# Mutating a nanobody against small ubiquitin-related modifier 3

The target is small ubiquitin-related modifier 3: MSEEKPKEGVKTENDHINLKVAGQDGSVVQFKIKRHTPLSKLMKAYCERQGLSMRQIRFRFDGQPINETDTPAQLEMEDEDTIDVFQQQTGGVPESSLAGHSF

The starting nanobody, numbered sequentially along its chain: QVQLVESGGGMVQPGGSLRLSCAASGFTEEPIYMSWVRRAPGKGPEWVSVIWGEVEIMSYADSVEGRFTISRDNAKNTLYLQMNSLKPEDTALYYCARLVEGPGGKVLYWGQGTQVTVSS

Computed backbone of the complex, before any changes:
């Protein structure tokens, strides 16, 4: 009886990929996200988890800014890809509040 | 009245598995996110895992990555944490938590926790 390898040749529905979000402080937060989910949702989740303001930081993939409507699929992101976070300060208008969660 | 009730803790040997449950009641709005937080003896609180939205986005602490899986059943309003390959370092009181925005800032709800003990 011939058997086939239990391979999964289907990767169309419910495709989550792992993305890493790397901060300037050396921190890395990993997210699992569906390929068609707008990356704006990921950026918002990151900011809420880290206590940061979207106005104070920028997100880049492969050195390029990520737009609100971009999706992992549109940017051709692959599993374990990294998104870099940079503090976006122009003209010295700092928002220097360190909001943390306390338990 | 809002309640979060954790269960499923217990004693297990290293390498074992446990599944924690968190029954949520009294919430009328969809949560911003839900999480598991643990407090080990002599240490402060540590975020273990977070689920954001309707399971579109999930995150894990480095120390549990690949071993723990967060999930939820919206029909039962229940959050789960599947813990595999448990280590003595995972010994802690585990809380289910929900963070929401309030008029004076963020408001955190949690229960009394469920104890997980991994005996070496």
């Amino acid at each position: 009886m011939s058997e086939e390898k239990p391979k999964e040749g289907v990767k169309t529905e419910n495709d989550h990929i792992n993305l890493k979000v790397a901060g300037q402080d050396g921190s890395v937060v990993q997210f699992k996200i569906k390929r068609h989910t707008p990356l704006s949702k990921l950026m918002k989740a990151y900011c809420e988890r880290q206590g940061l303001s979207m106005r104070q930081i920028r997100f880049r993939f492969d050195g390029q800014p990520i737009n609100e409507t971009d999706t992992p699929a549109q940017l051709e992101m692959e599993d374990e890809d990294t998104i870099d976070v940079f503090q976006q300060q122009t003209g010295g208008v700092p928002e220097s509040s360190l909001a943390g969660h306390s338990f | 009245q809002v309640q979060l009730v954790e269960s499923g803790g217990g004693m297990v040997q290293p390498g074992g598995s446990l599944r924690l449950s968190c029954a949520a009641s009294g919430f009328t709005e969809e949560p911003i996110y839900m999480s598991w937080v643990r407090r080990a003896p002599g240490k402060g609180p540590e975020w273990v895992s977070v689920i954001w939205g309707e399971v579109e986005i999930m995150s894990y602490a480095d120390s549990v990555e690949g071993r723990f899986t967060i999930s939820r059943d919206n029909a039962k309003n229940t959050l789960y944490l599947q813990m595999n390959s448990l280590k003595p370092e995972d010994t802690a009181l585990y809380y289910c938590a929900r963070l929401v925005e309030g008029p004076g800032g963020k408001v955190l709800y949690w229960g009394q926790g469920t104890q997980v003990t991994v005996s070496s």

All structures and outcomes here are computed predictions, not laboratory measurements.

## E56A+M58V

Q: In the binder's CDR2 loop, E56 forms a salt bridge with target K41. M58 rests against target H16 and K32 and shares a backbone hydrogen bond with K32. What does E56A+M58V do?

A: It is predicted to diminish binding, so the starting design remains the current lead. The model cannot place this variant reliably. Losing the charge, shortening the methionine, or both could be responsible.

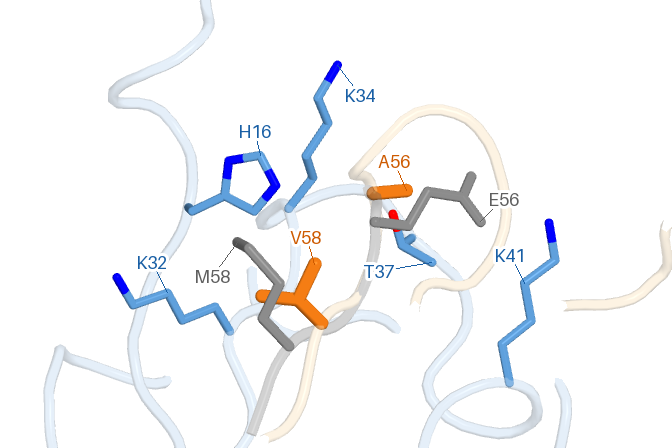
E56A+M58V near target H16, K32 and K41, with old side chains gray, new ones orange and target residues blue. In every panel, a dashed line is a polar contact in that particular model; only those that persist from model to model count as bonds in the text.

## V55L

Q: CDR2 residue V55 hydrogen-bonds through its backbone to target H16. Does V55L matter?

A: Predicted affinity is far higher, and this becomes the current lead. The contact is unchanged and cannot explain the gain. Perhaps valine, branching beside the backbone, restricts the loop more than leucine does.

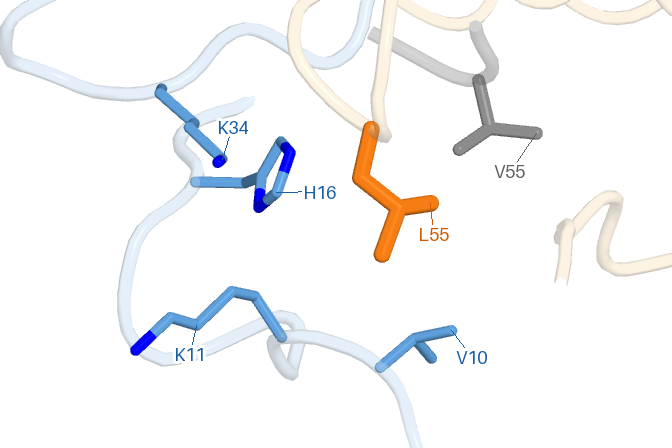
V55L near target K11, H16 and K34.

## S59R

Q: S59 in CDR2 touches target F31 and hydrogen-bonds to target R49 and the Q30 backbone. How does S59R fare?

A: It is expected to hurt badly. No dependable complex emerges, probably because arginine crowds a small site and brings positive charge toward target R49.

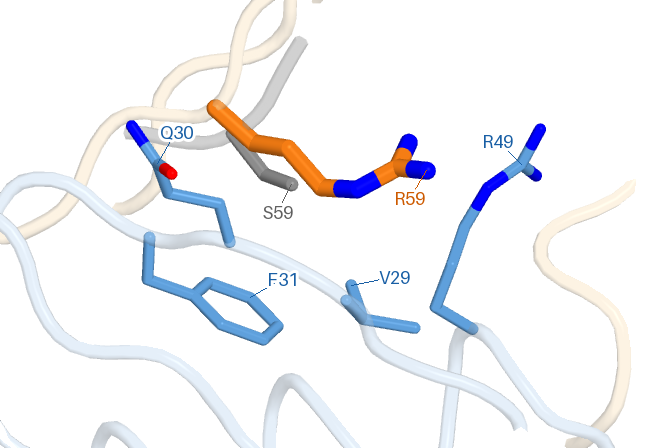
S59R near target Q30, F31 and R49.

## E56Q

Q: In the current lead, E56 pairs its backbone with target K34 and its charge with target K41. What follows from E56Q?

A: This is a much poorer predicted binder. The nanobody shifts, Q56 merely leans on target K34, and binder E65 loses its hydrogen bond to target Q30. Glutamine is similar in size but neutral, suggesting that the charge matters.

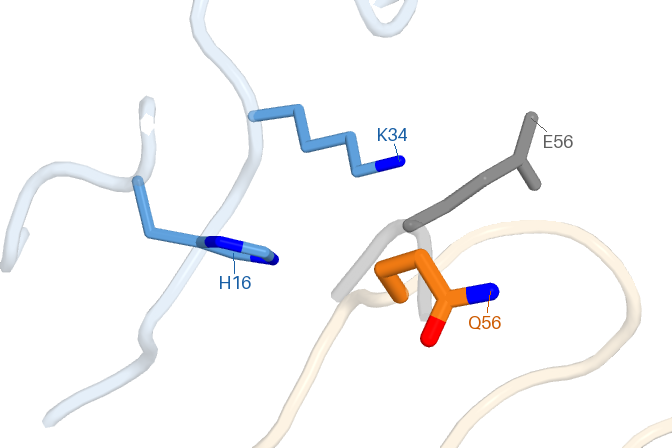
E56Q near target H16 and K34, with the old binder overlaid on the new pose.

## I32T+I57V

Q: Binder I32, in CDR1, has no consistent target contact, while I57, in CDR2, nestles among target F31, I33, T37, K41 and L42. What about I32T+I57V?

A: Predicted affinity is lower. T32 grazes target E48, and V57 no longer reaches target T37, although binder E56 gains packing against target K41. Valine may underfill the hydrophobic groove, but neither mutation is tested alone.

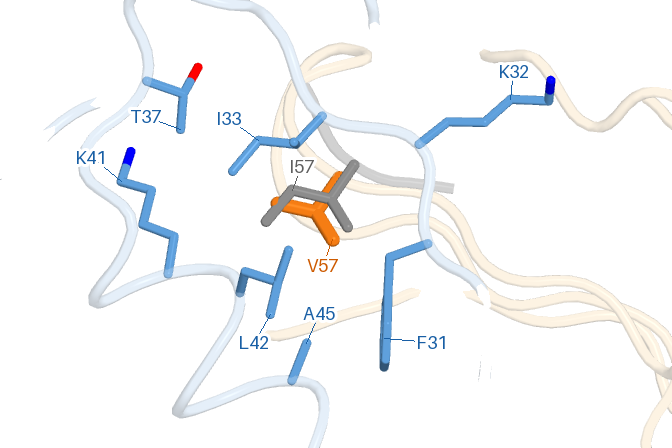
I57V near target F31, I33, T37 and L42.

## I32D+G102T

Q: Neither binder I32 nor G102, in CDR3, touches the target consistently. What happens with I32D+G102T?

A: The pair is predicted to boost binding and joins V55L in the current lead. The contacts do not explain why: T102 finds no steady partner, and D32 sits near the like-charged target E48. Neither mutation can be credited separately.

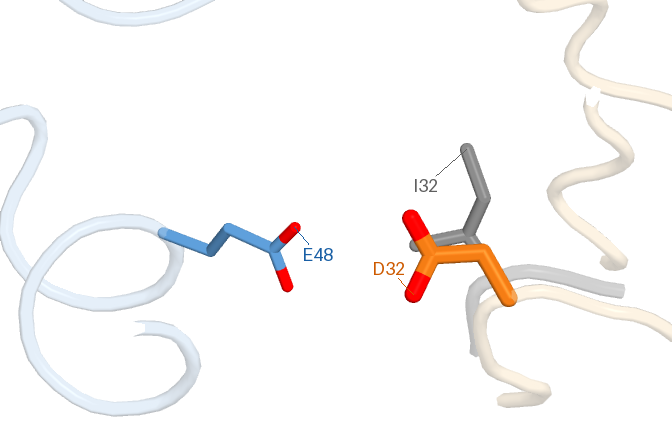
I32D near target E48.

## E54W+M58D

Q: E54 in CDR2 brushes target K34, and M58 lies against target H16 and K32. How does E54W+M58D compare?

A: Predicted binding is greatly diminished, with no trustworthy placement. Tryptophan may be too bulky, or the short, charged aspartate may suit the backbone pairing with target K32 poorly.

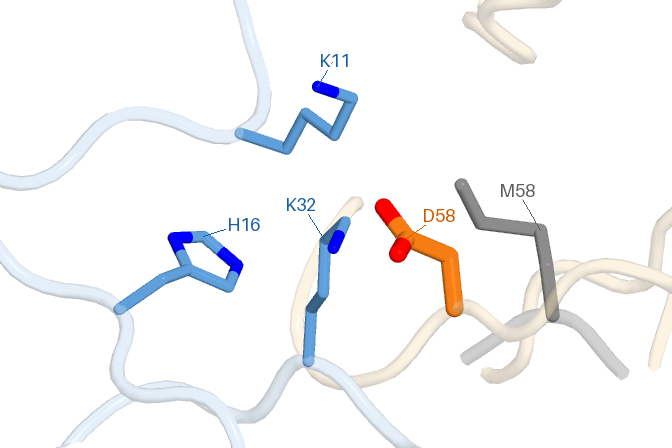
M58D near target K11, H16 and K32.

## E56N+M58T

Q: Binder E56 and M58 pair their backbones with target K34 and K32, and E56 bridges to target K41. What does E56N+M58T do?

A: It is expected to hurt severely, and the binding arrangement becomes uncertain. Asparagine cannot form the salt bridge, a plausible cause, though threonine may contribute.

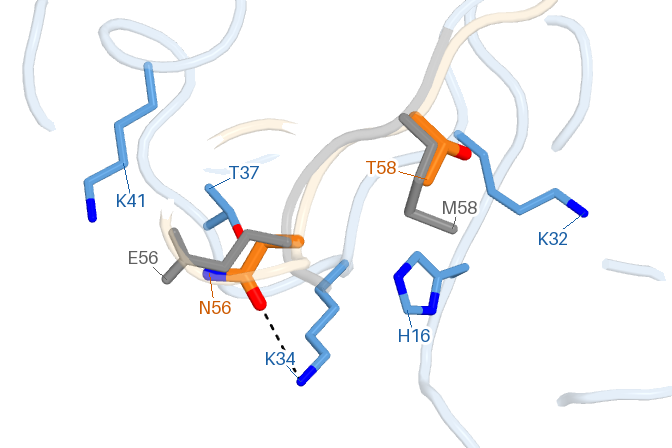
E56N+M58T near target K32, K34 and K41.

## L55G

Q: Binder L55 makes a backbone hydrogen bond to target H16. What if L55G removes the side chain?

A: Predicted affinity is higher, so G55 replaces leucine in the current lead. The hydrogen bond persists, and binder E56 now touches target T37. Since both leucine and glycine improve on valine, backbone freedom may matter more here than hydrophobic bulk.

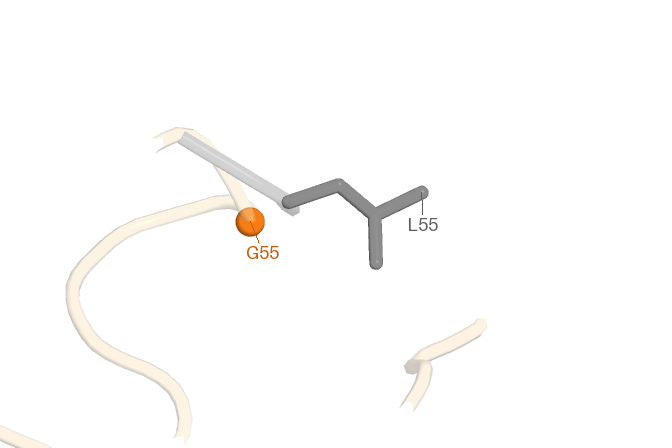
L55G, with no target residue close enough to draw.

## G55K

Q: Binder G55 likewise meets target H16 through its backbone. How does G55K fare?

A: It yields a far poorer predicted binder. The hydrogen bond survives, but the nanobody moves and its framework P45 meets target F103. Lysine may restrict the loop while adding unwelcome positive charge near target K34.

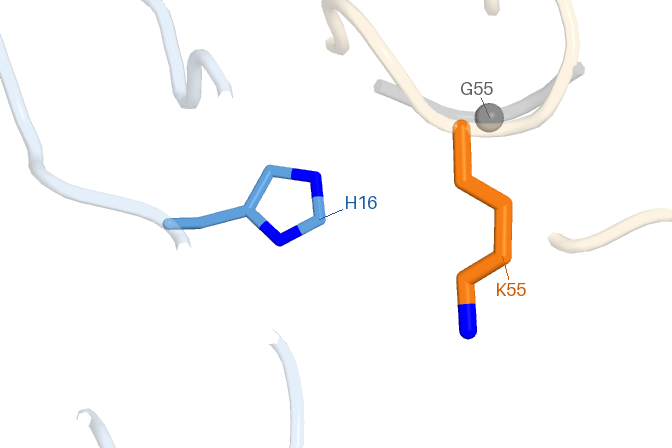
G55K near target H16, with the old binder overlaid on the new pose.

## Y33K+S59G

Q: Y33 in CDR1 skims target E48, while S59 engages target Q30, F31 and R49. What is the net effect of Y33K+S59G?

A: Predicted affinity is much lower. K33 gains a salt bridge to target E48, and binder Y60 and E65 gain contacts with target Q30. However, G59 loses serine's hydrogen bonds. Also gone are the current lead's salt bridge from D32 to target K44 and hydrogen bond from W52 to target E48. These losses apparently outweigh the gains, though either mutation could be responsible.

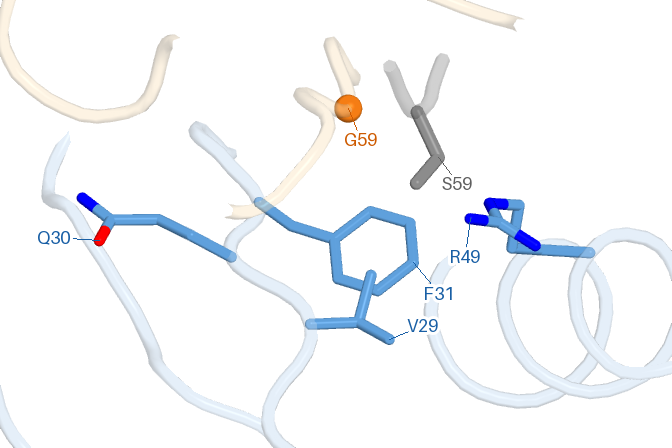
S59G near target Q30, F31 and R49.

## M58E

Q: Binder M58 combines packing against target H16 and K32 with a backbone bond to K32. What does M58E change?

A: Predicted binding is about the same, and the current lead keeps methionine. E58 loses the packing but retains the backbone bond, which may be the more important contact.

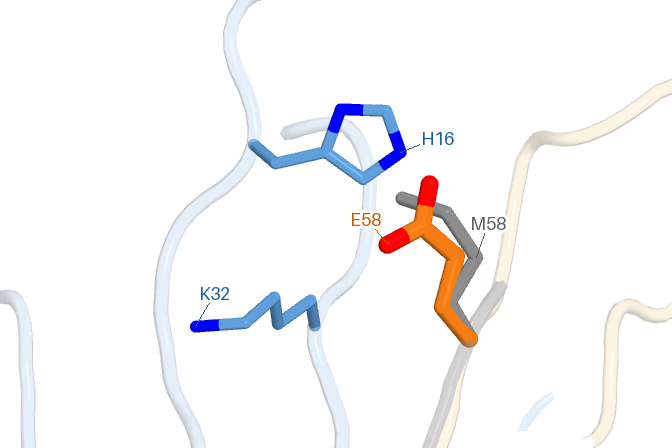
M58E near target H16 and K32.

## E56R

Q: Binder E56 now touches target K34 and T37 while bridging to K41. What happens when E56R reverses its charge?

A: The mutation is expected to hurt. R56 keeps the backbone bond to target K34 and the T37 contact, but loses the K34 packing and the salt bridge, the likelier cost.

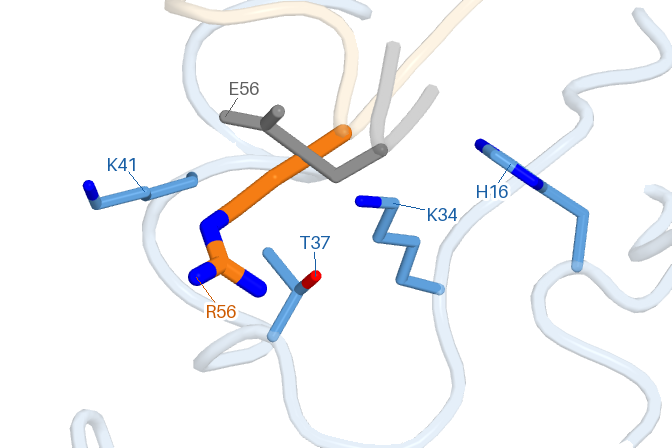
E56R near target K34, T37 and K41.

## I57Q

Q: Binder I57 occupies the groove lined by target F31, I33 and L42. How does I57Q compare?

A: It is predicted to diminish binding sharply, and the model finds no convincing complex. Burying a polar amide among hydrophobic side chains is probably costly.

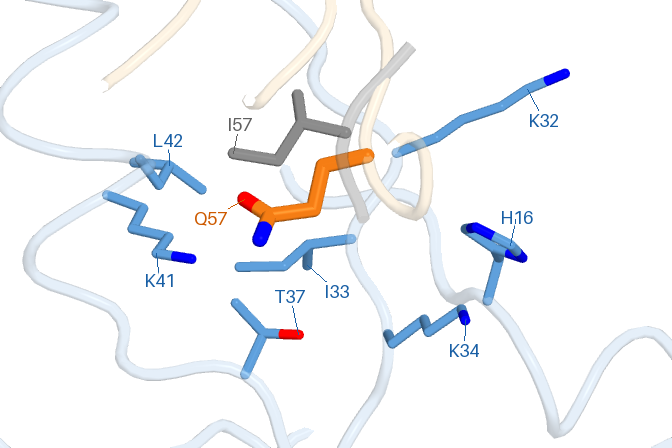
I57Q near target I33, T37, K41 and L42.

## E56T+K106R

Q: Binder E56 forms a salt bridge with target K41, as K106 in CDR3 does with target E48. What about E56T+K106R?

A: This variant is a much poorer predicted binder. R106 preserves its bridge, but T56 keeps only the backbone bond to target K34. Binder D32 and S59 lose their links to target K44 and R49, although binder W52 now touches R49. The other position 56 variants make E56T the likelier cause, without proving it.

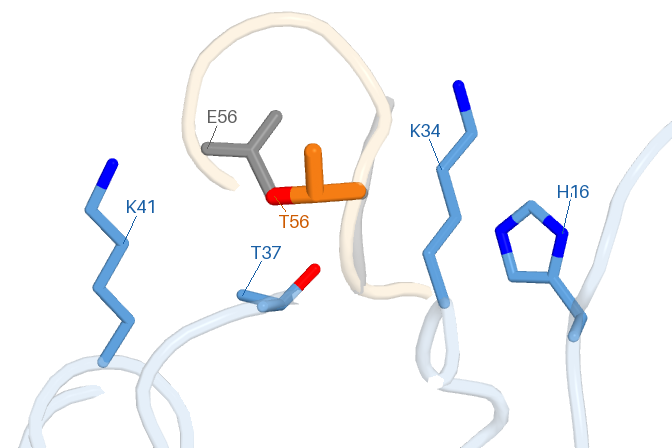
E56T near target K34, T37 and K41.

## E56S

Q: Binder E56 reaches target K34, T37 and K41. What does the smaller side chain of E56S do?

A: Predicted affinity is lower. S56 retains the backbone bond to target K34 and touches T37, but the K41 salt bridge disappears, as does that between binder D32 and target K44. Charge again seems important, though it does not explain why serine and arginine cost less than glutamine did in an earlier lead.

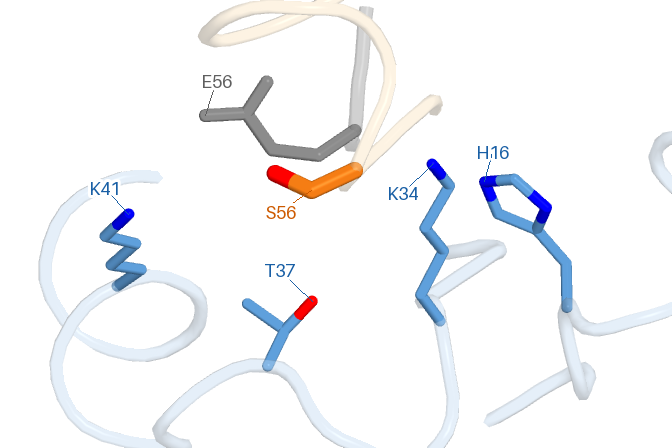
E56S near target K34, T37 and K41.

## G55D+I57T

Q: Binder G55 bonds to target H16, and I57 sits against target F31, I33 and L42. What follows from G55D+I57T?

A: The pair is expected to hurt greatly, and no reliable placement results. Threonine may be too small and polar for the groove, while aspartate may constrain the loop.

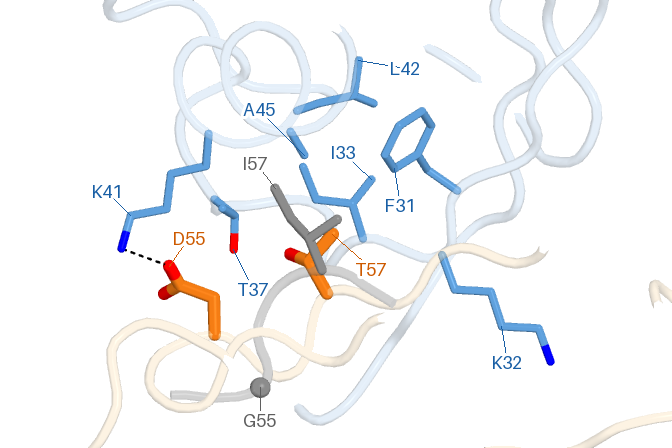
G55D+I57T with target F31, I33, K41 and L42.

## What this target wants

The best design carries I32D+V55G+G102T and is a far better predicted binder than the start, with a confidently modelled interface: QVQLVESGGGMVQPGGSLRLSCAASGFTEEPDYMSWVRRAPGKGPEWVSVIWGEGEIMSYADSVEGRFTISRDNAKNTLYLQMNSLKPEDTALYYCARLVETPGGKVLYWGQGTQVTVSS

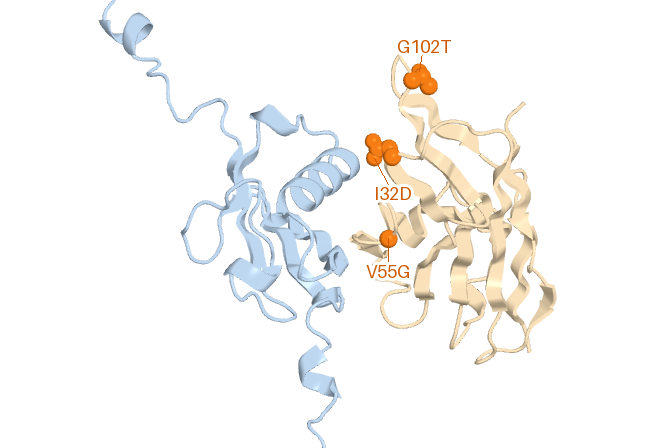
The final complex, with the target pale blue, the binder pale orange and side chains that differ from the start as orange spheres.

The predictions favor an interface carried by CDR2, whose backbone pairs with target K32 and K34. They prefer glutamate at binder position 56 for target K41, hydrophobic isoleucine at 57 for the groove, and a small hydrogen-bonding serine at 59 for target Q30 and R49. Glycine does best at 55, and 58 accepts methionine or glutamate. Around this core, binder D32, E65 and K106 form modelled salt bridges with target K44, K32 and E48, respectively, though their separate contributions are untested.

The predictions disfavor valine or lysine at 55, losing the negative charge at 56, a polar residue at 57, and a large positive side chain at 59.